A helix that docks against loops and strand edges has to satisfy a mixed surface, where aromatic and aliphatic groups lie among charges, hydroxyls and exposed backbone. Covering the nonpolar parts releases water, but burying a polar group without a partner carries a cost. This is the problem posed by a zinc ribbon domain-containing protein from Pseudomonadota, approached here with a 70-residue helical minibinder. All structures and changes in binding described here come from computation, with none measured experimentally.

Target sequence: MSKFKHHKYFAKEKSIQSYLLPNVCFKCQKSFKKPSSEDARVCPDCGGELIELSRKFSAPKSTDTAQWKKVKYLVDNGFYFQSVYELREDGGHYKVDYPATLSEAKEFVVRFKDQAI

Starting binder: SLLERIKIQFRKYKGPAKFRNRFYRLFERLNELLFIVRNKGSSKEEKEQARREIEEVEREYEKTVAEAEQ

Computed backbone of the complex, before any changes:
Amino acid sequence: MSKFKHHKYFAKEKSIQSYLLPNVCFKCQKSFKKPSSEDARVCPDCGGELIELSRKFSAPKSTDTAQWKKVKYLVDNGFYFQSVYELREDGGHYKVDYPATLSEAKEFVVRFKDQAI
Amino acid sequence: SLLERIKIQFRKYKGPAKFRNRFYRLFERLNELLFIVRNKGSSKEEKEQARREIEEVEREYEKTVAEAEQ
């Protein structure tokens, strides 16, 4: 029953289900929710490598190449859609939304380079 | 640092996907906890709790490494 519980205020029974993570194929521009397994790294459609992203990632439509270019740029620069924070003048840390466009992503990766994985 | 060790494991680990996923979750949690500790707006109690949770992340990191190496 236990793991990294009480991050906020409640243990979540759904923490086991969070092991179903989006696994993306950039060649096919598709996302596959996969359980933890030894074989979760191969795209079922093309045989290429799957890249696992944060559970918060929501895949663009497969035909939206502009959005997929943005996503690949972010991942190539160490942003797998993990939470990113900005420190503001009041001393507070605020979660930052991921960029909506590739141009914004280029600025984003520079600004938040110390939080890249 | 613990954060860098987790990043290295995530980037290089080629074993079962469940362990790579655990390294990523440890990174996510640690990153959030470090920002709580550094945040001037965090209360003394919030920082103390975050520091305790960082110790738990380190223990879980070591446990995950040990299991992954079996």
């Amino acid at each position: 029953m236990s793991k990294f519980k009480h991050h906020k205020y409640f243990a979540k029974e759904k923490s086991i289900q969070s092991y179903l993570l989006p696994n993306v194929c950039f060649k096919c521009q598709k996302s596959f929710k996969k359980p933890s397994s030894e074989d979760a790294r191969v795209c079922p459609d093309c045989g290429g490598e799957l890249i696992e992203l944060s559970r918060k990632f929501s895949a663009p439509k497969s035909t939206d190449t502009a959005q997929w270019k943005k996503v690949k740029y972010l991942v190539d620069n160490g942003f797998y859609f993990q939470s990113v924070y900005e420190l503001r003048e009041d001393g507070g840390h605020y979660k930052v939304d991921y960029p909506a466009t590739l141009s914004e992503a280029k600025e984003f990766v520079v600004r938040f380079k110390d939080q890249a994985i | 640092s613990l954060l860098e060790r987790i990043k290295i494991q995530f980037r290089k680990y080629k074993g079962p996907a469940k362990f790579r996923n655990r390294f990523y979750r440890l990174f996510e949690r640690l990153n959030e906890l470090l920002f709580i500790v550094r945040n001037k707006g965090s209360s003394k109690e919030e920082k103390e709790q975050a520091r305790r949770e960082i110790e738990e992340v380190e223990r879980e990191y070591e446990k995950t490494v040990a299991e992954a190496e079996q």

At the outset, the binder's F10, Y24 and F27 gather around the target's C-terminal I117, with Y80 and Q82 alongside. Farther along the binder's second helix, N31 hydrogen-bonds to the backbone of target S83, and F35 lies against target Y85, H93 and Q115. Each mutant is compared with the baseline, the best design so far, which is initially this starting sequence. Edits always refer to binder residues.

The first mutant, F27W, enlarges a second-helix ring that rests on the target's Q82 and I117. The edit is predicted to weaken binding. No reliable docked arrangement emerges, so its contacts are unknown, though the indole may be too bulky for the space that phenylalanine fills.

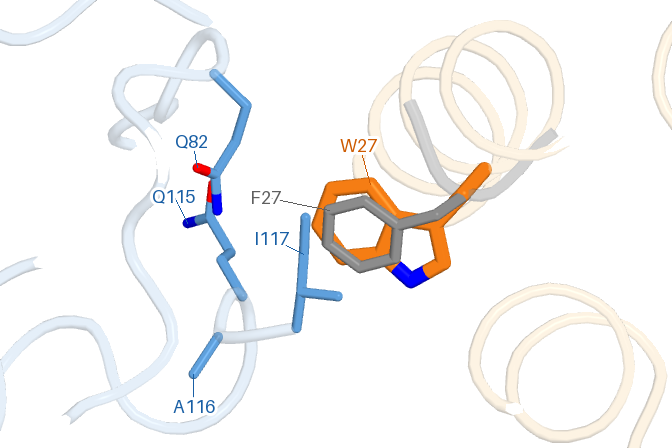
F27W near target Q82, Q115, A116 and I117, with the old side chain in gray, the new one in orange and target residues in blue. These views use one predicted model apiece and draw its polar contacts as dashes; only those that persist from model to model count as bonds in the text.

In the first helix, F10M puts a flexible thioether in place of a ring that contacts target Y80 and I117. This is predicted to impair binding, and the model cannot place the mutant with confidence. Methionine is still hydrophobic, which suggests that the flat, rigid shape of phenylalanine also matters.

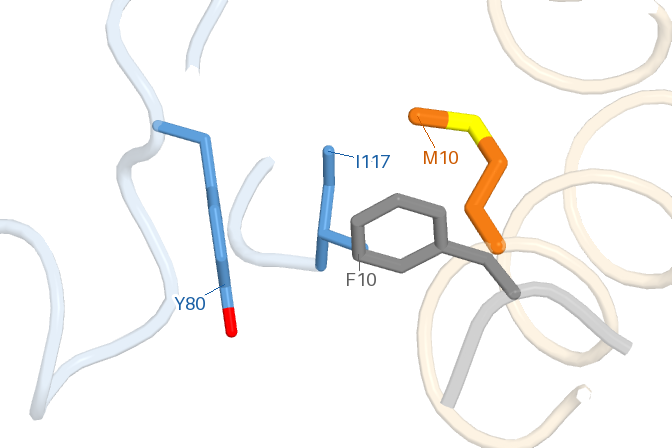
F10M beside target Y80 and I117.

L26F introduces a ring at a second-helix position with no consistent target contact. Predicted binding is essentially unchanged. The new ring does reach the target's own F10, but this added contact apparently contributes little, and the edit is not kept.

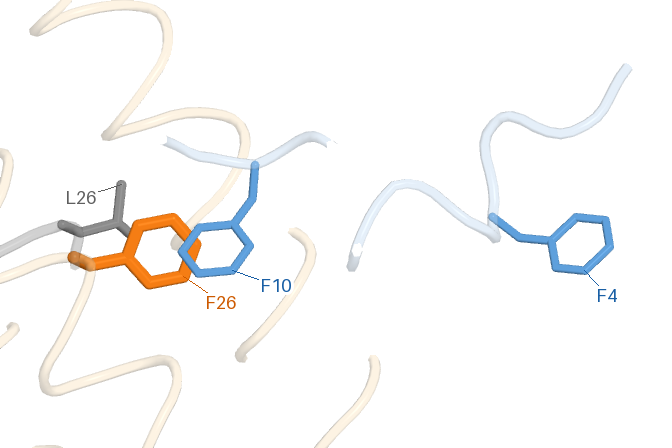
L26F with the target's F4 and F10.

In the loop after the second helix, N39 leans on target H93, and N39I exchanges its amide for a branched hydrocarbon. The prediction shows no appreciable change in binding. Because the mutant's placement is uncertain, this is weak evidence that the position tolerates isoleucine. Asparagine stays.

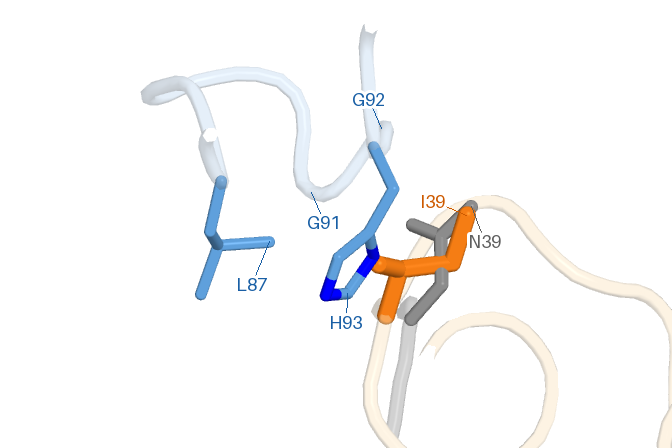
N39I laid onto the baseline's pose, near target L87, G91, G92 and H93.

F10D replaces the ring against target Y80 and I117 with a short carboxylate. Binding is predicted to weaken, and no dependable pose is found. Aspartate would cover little of either side chain and is costly to strip of water, which could explain the loss.

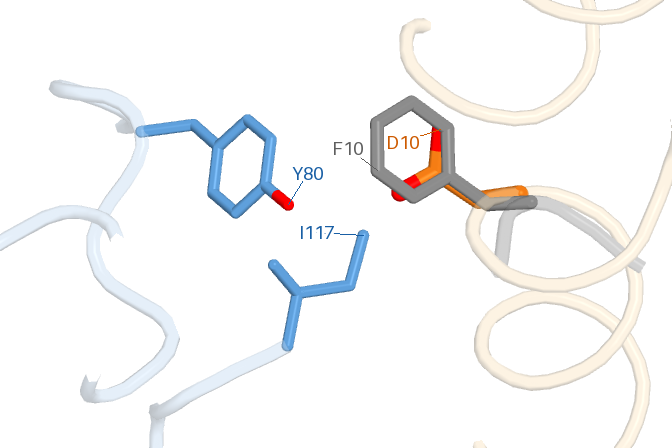
F10D laid onto the baseline's pose, beside target Y80 and I117.

E53M removes a charge from the third helix, at a position that makes no lasting contact with the target. The edit leaves predicted binding about where it was. Methionine finds no steady partner either, and although binder K40 stops packing against target G91, the net effect is negligible. The baseline stands.

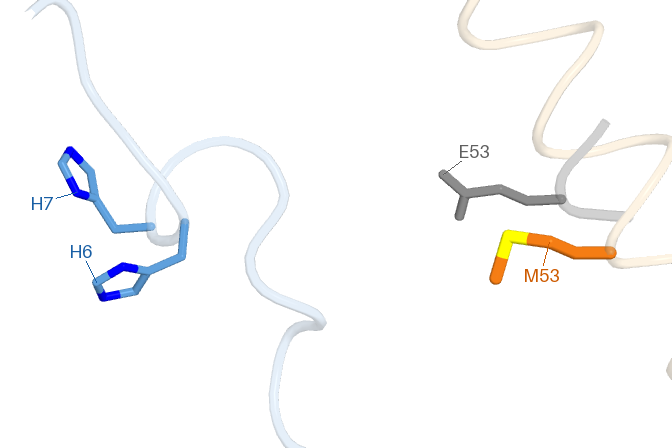
E53M with target H6 and H7.

E32D shortens an acidic side chain in the second helix by one methylene; the glutamate only grazes target Y85. This edit is predicted to strengthen binding greatly. Aspartate forms a hydrogen bond with Y85, and elsewhere binder R22 comes to rest against target E38. The shorter chain probably presents its carboxylate at a suitable distance from the tyrosine hydroxyl, with less flexibility to surrender. This mutant becomes the baseline.

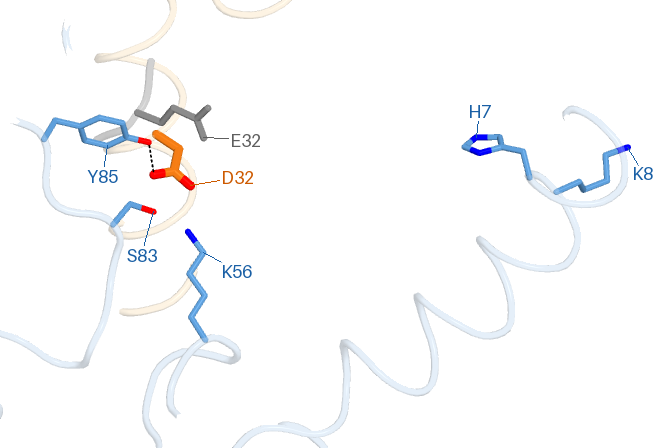
E32D among target H7, K8, K56, S83 and Y85.

D32S trades that carboxylate, now hydrogen-bonded to target Y85, for a small neutral hydroxyl. A large loss of binding is predicted. Serine scarcely reaches Y85, the binder shifts, and hydrogen bonds from its K18, R25 and E28 to target E38, S36 and S54, respectively, disappear. The aspartate thus seems to help hold the whole helix in register.

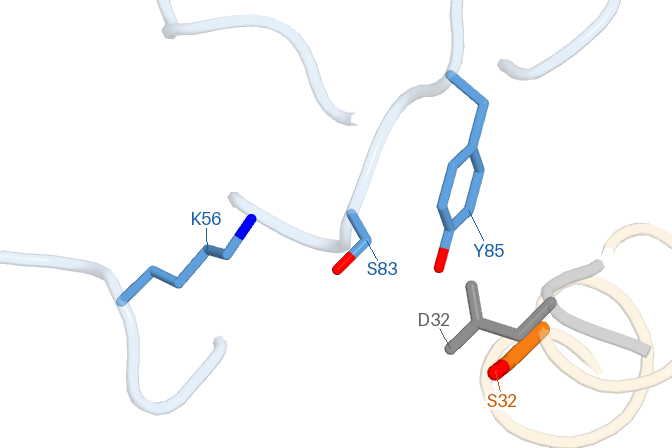
D32S near target K56, S83 and Y85.

One helical turn away, N31 hydrogen-bonds to the backbone of target S83. N31L substitutes a nonpolar side chain of similar size, and is predicted to impair binding severely. The docking is too uncertain to read, but leucine cannot make this bond and would probably leave a backbone group covered and unpaired.

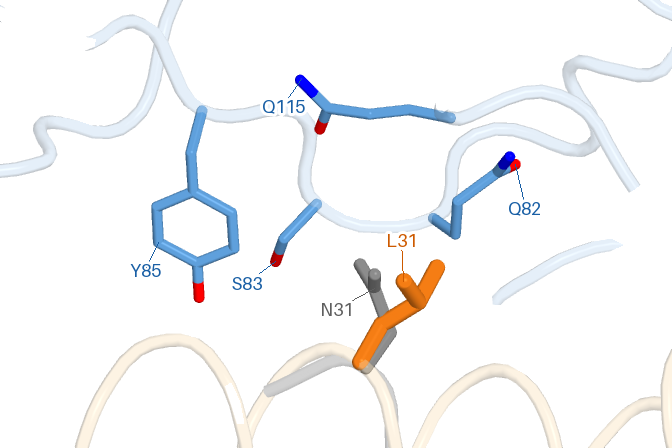
N31L laid onto the baseline's pose, near target Q82, S83, Y85 and Q115.

F10R places a long, positively charged side chain where the ring meets target Y80 and I117. Predicted binding falls sharply, with no trustworthy pose. A sulfur-containing chain, an acid and a base have now each fallen short of phenylalanine, consistent with a site that prefers a nonpolar ring.

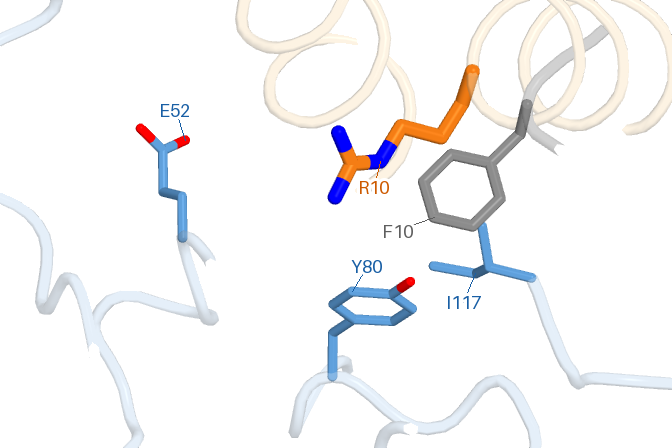
F10R with target E52, Y80 and I117.

D32L roughly preserves the branched shape of the aspartate bonded to target Y85 while removing its polarity. The edit is predicted to weaken binding greatly, and the model settles on no convincing complex. Taken with glutamate and serine, leucine suggests that this position needs both a carboxylate and the appropriate reach.

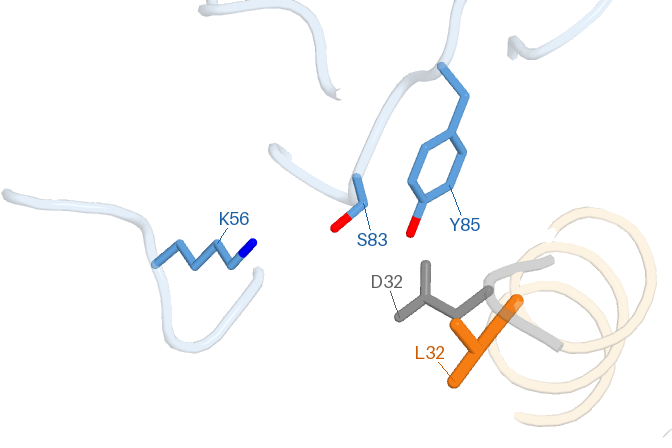
D32L near target K56, S83 and Y85.

Y24F removes the hydroxyl from a second-helix tyrosine that, in the baseline, packs against target Y80 and I117 and hydrogen-bonds to the Y80 backbone. The change is predicted to improve binding. Phenylalanine keeps both packing partners and adds target S54 and Q82. Binder E28 and D32 gain salt bridges to target K56, and E28 also packs against Q82, while the contact between binder R22 and target E38 is lost. Giving up the hydrogen bond may free the ring, and the helix with it, to seat more closely. Y24F joins E32D in the baseline.

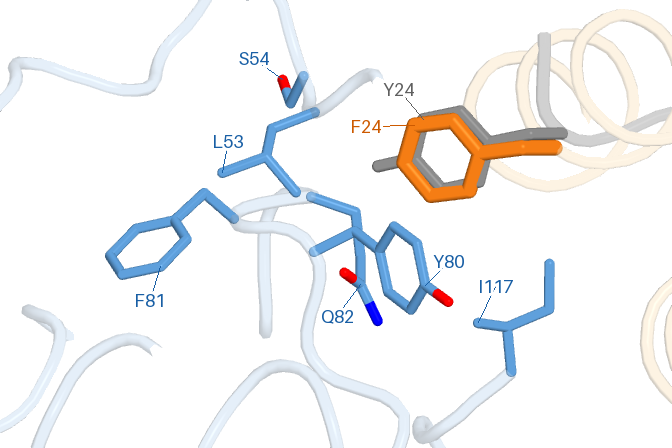
Y24F among target L53, S54, Y80, F81, Q82 and I117.

Near the start of the second helix, K18Y puts an aromatic ring in place of a lysine that just brushes target D39. This mutant is predicted to bind more weakly. Tyrosine lies against target S37 and E38, binder R20 gains a salt bridge to target E49, and binder N21 hydrogen-bonds to target E52, while binder A17 leaves target A40. These contacts do not readily explain the result, although removing a positive charge beside an acidic loop may contribute.

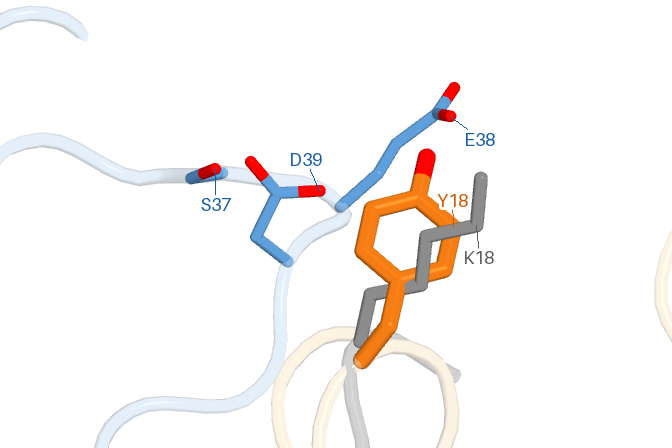
K18Y beside target S37, E38 and D39.

F24M replaces the ring that touches target S54, Y80, Q82 and I117 with a flexible chain. The model predicts a large drop in binding. Methionine retains only Y80 and I117, and the salt bridges from binder R25 to target E52 and from binder E28 to target K56 vanish. Since tyrosine packs against the same two residues, the advantage of phenylalanine likely lies in its broader fit and the neighboring charge pairs it supports.

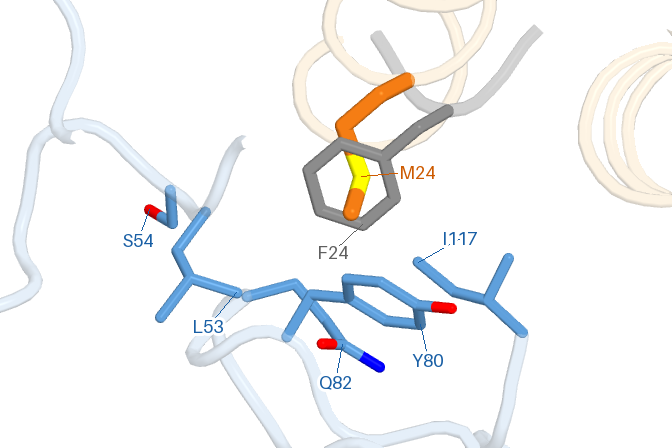
F24M among target L53, S54, Y80, Q82 and I117.

Toward the end of the second helix, F35H substitutes a smaller, polar ring for one resting on target Y85, H93 and Q115. It is predicted to strengthen binding. Histidine gives up Q115 but keeps the other two contacts and hydrogen-bonds to H93, against which binder N39 now packs as well. Imidazole probably suits this spot because it offers both a flat face and a polar edge. The edit is carried forward.

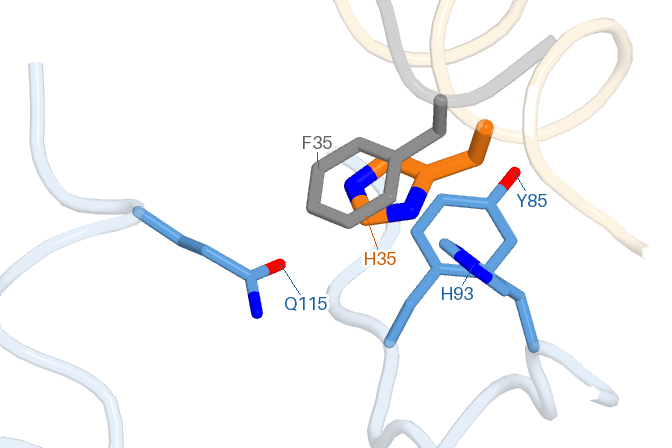
F35H with target Y85, H93 and Q115.

In the following loop, K40 packs against target G91 and shares a backbone-to-backbone hydrogen bond with it. K40L makes this side chain nonpolar, with no meaningful effect on predicted binding. Both interactions survive, as is plausible for a contact that relies mainly on the main chain. Lysine is retained.

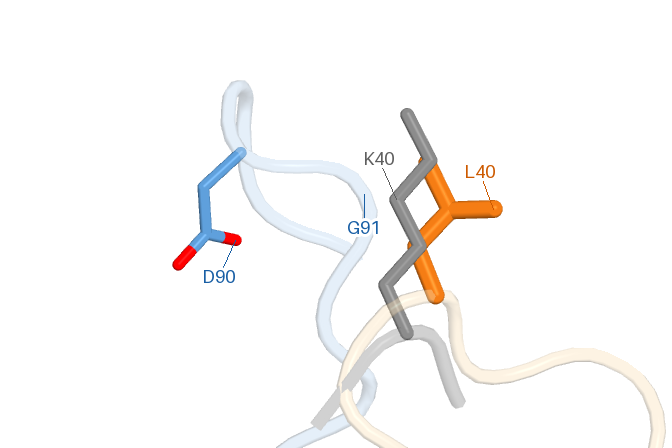
K40L beside target D90 and G91.

The best design combines E32D, Y24F and F35H. It is predicted to bind much more strongly than the starting binder, and its interface is modelled with confidence.

Final binder: SLLERIKIQFRKYKGPAKFRNRFFRLFERLNDLLHIVRNKGSSKEEKEQARREIEEVEREYEKTVAEAEQ

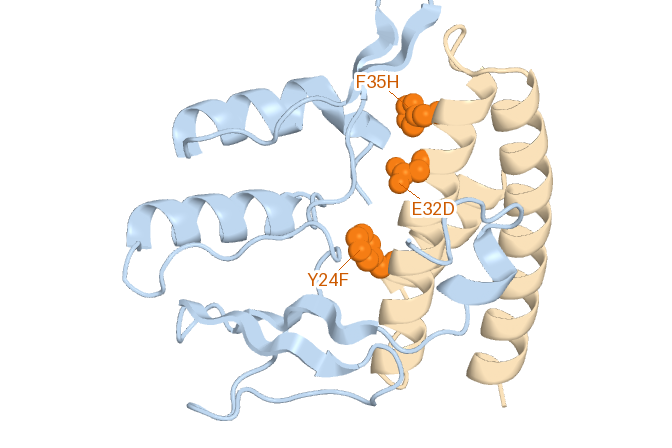
The final complex, with the target in pale blue, the binder in pale orange and side chains that differ from the start as orange spheres.

For this target, the predictions favor phenylalanines at binder positions 10, 24 and 27, clustered around target I117 and reaching Y80 and Q82. Next to this cluster they favor precisely sized polar groups: N31 for the backbone of target S83, D32 for target Y85 and K56, and H35 for target Y85 and H93. In the final model, binder R25 and E28 add salt bridges to target E52 and K56, while binder K7 and R11 hydrogen-bond to the target's C-terminal backbone, though none of these four was varied.

The substitutions to avoid, by the same predictions, are methionine or a charge at binder position 10, methionine or tyrosine at 24, tryptophan at 27, leucine at 31, and tyrosine at 18. Position 32 fares worse with a longer acid, a small hydroxyl or a hydrocarbon. Added hydrophobic character at 26, 39, 40 or 53 brings no predicted gain, so the model favors matching shape and hydrogen-bonding partners over simply supplying more nonpolar surface.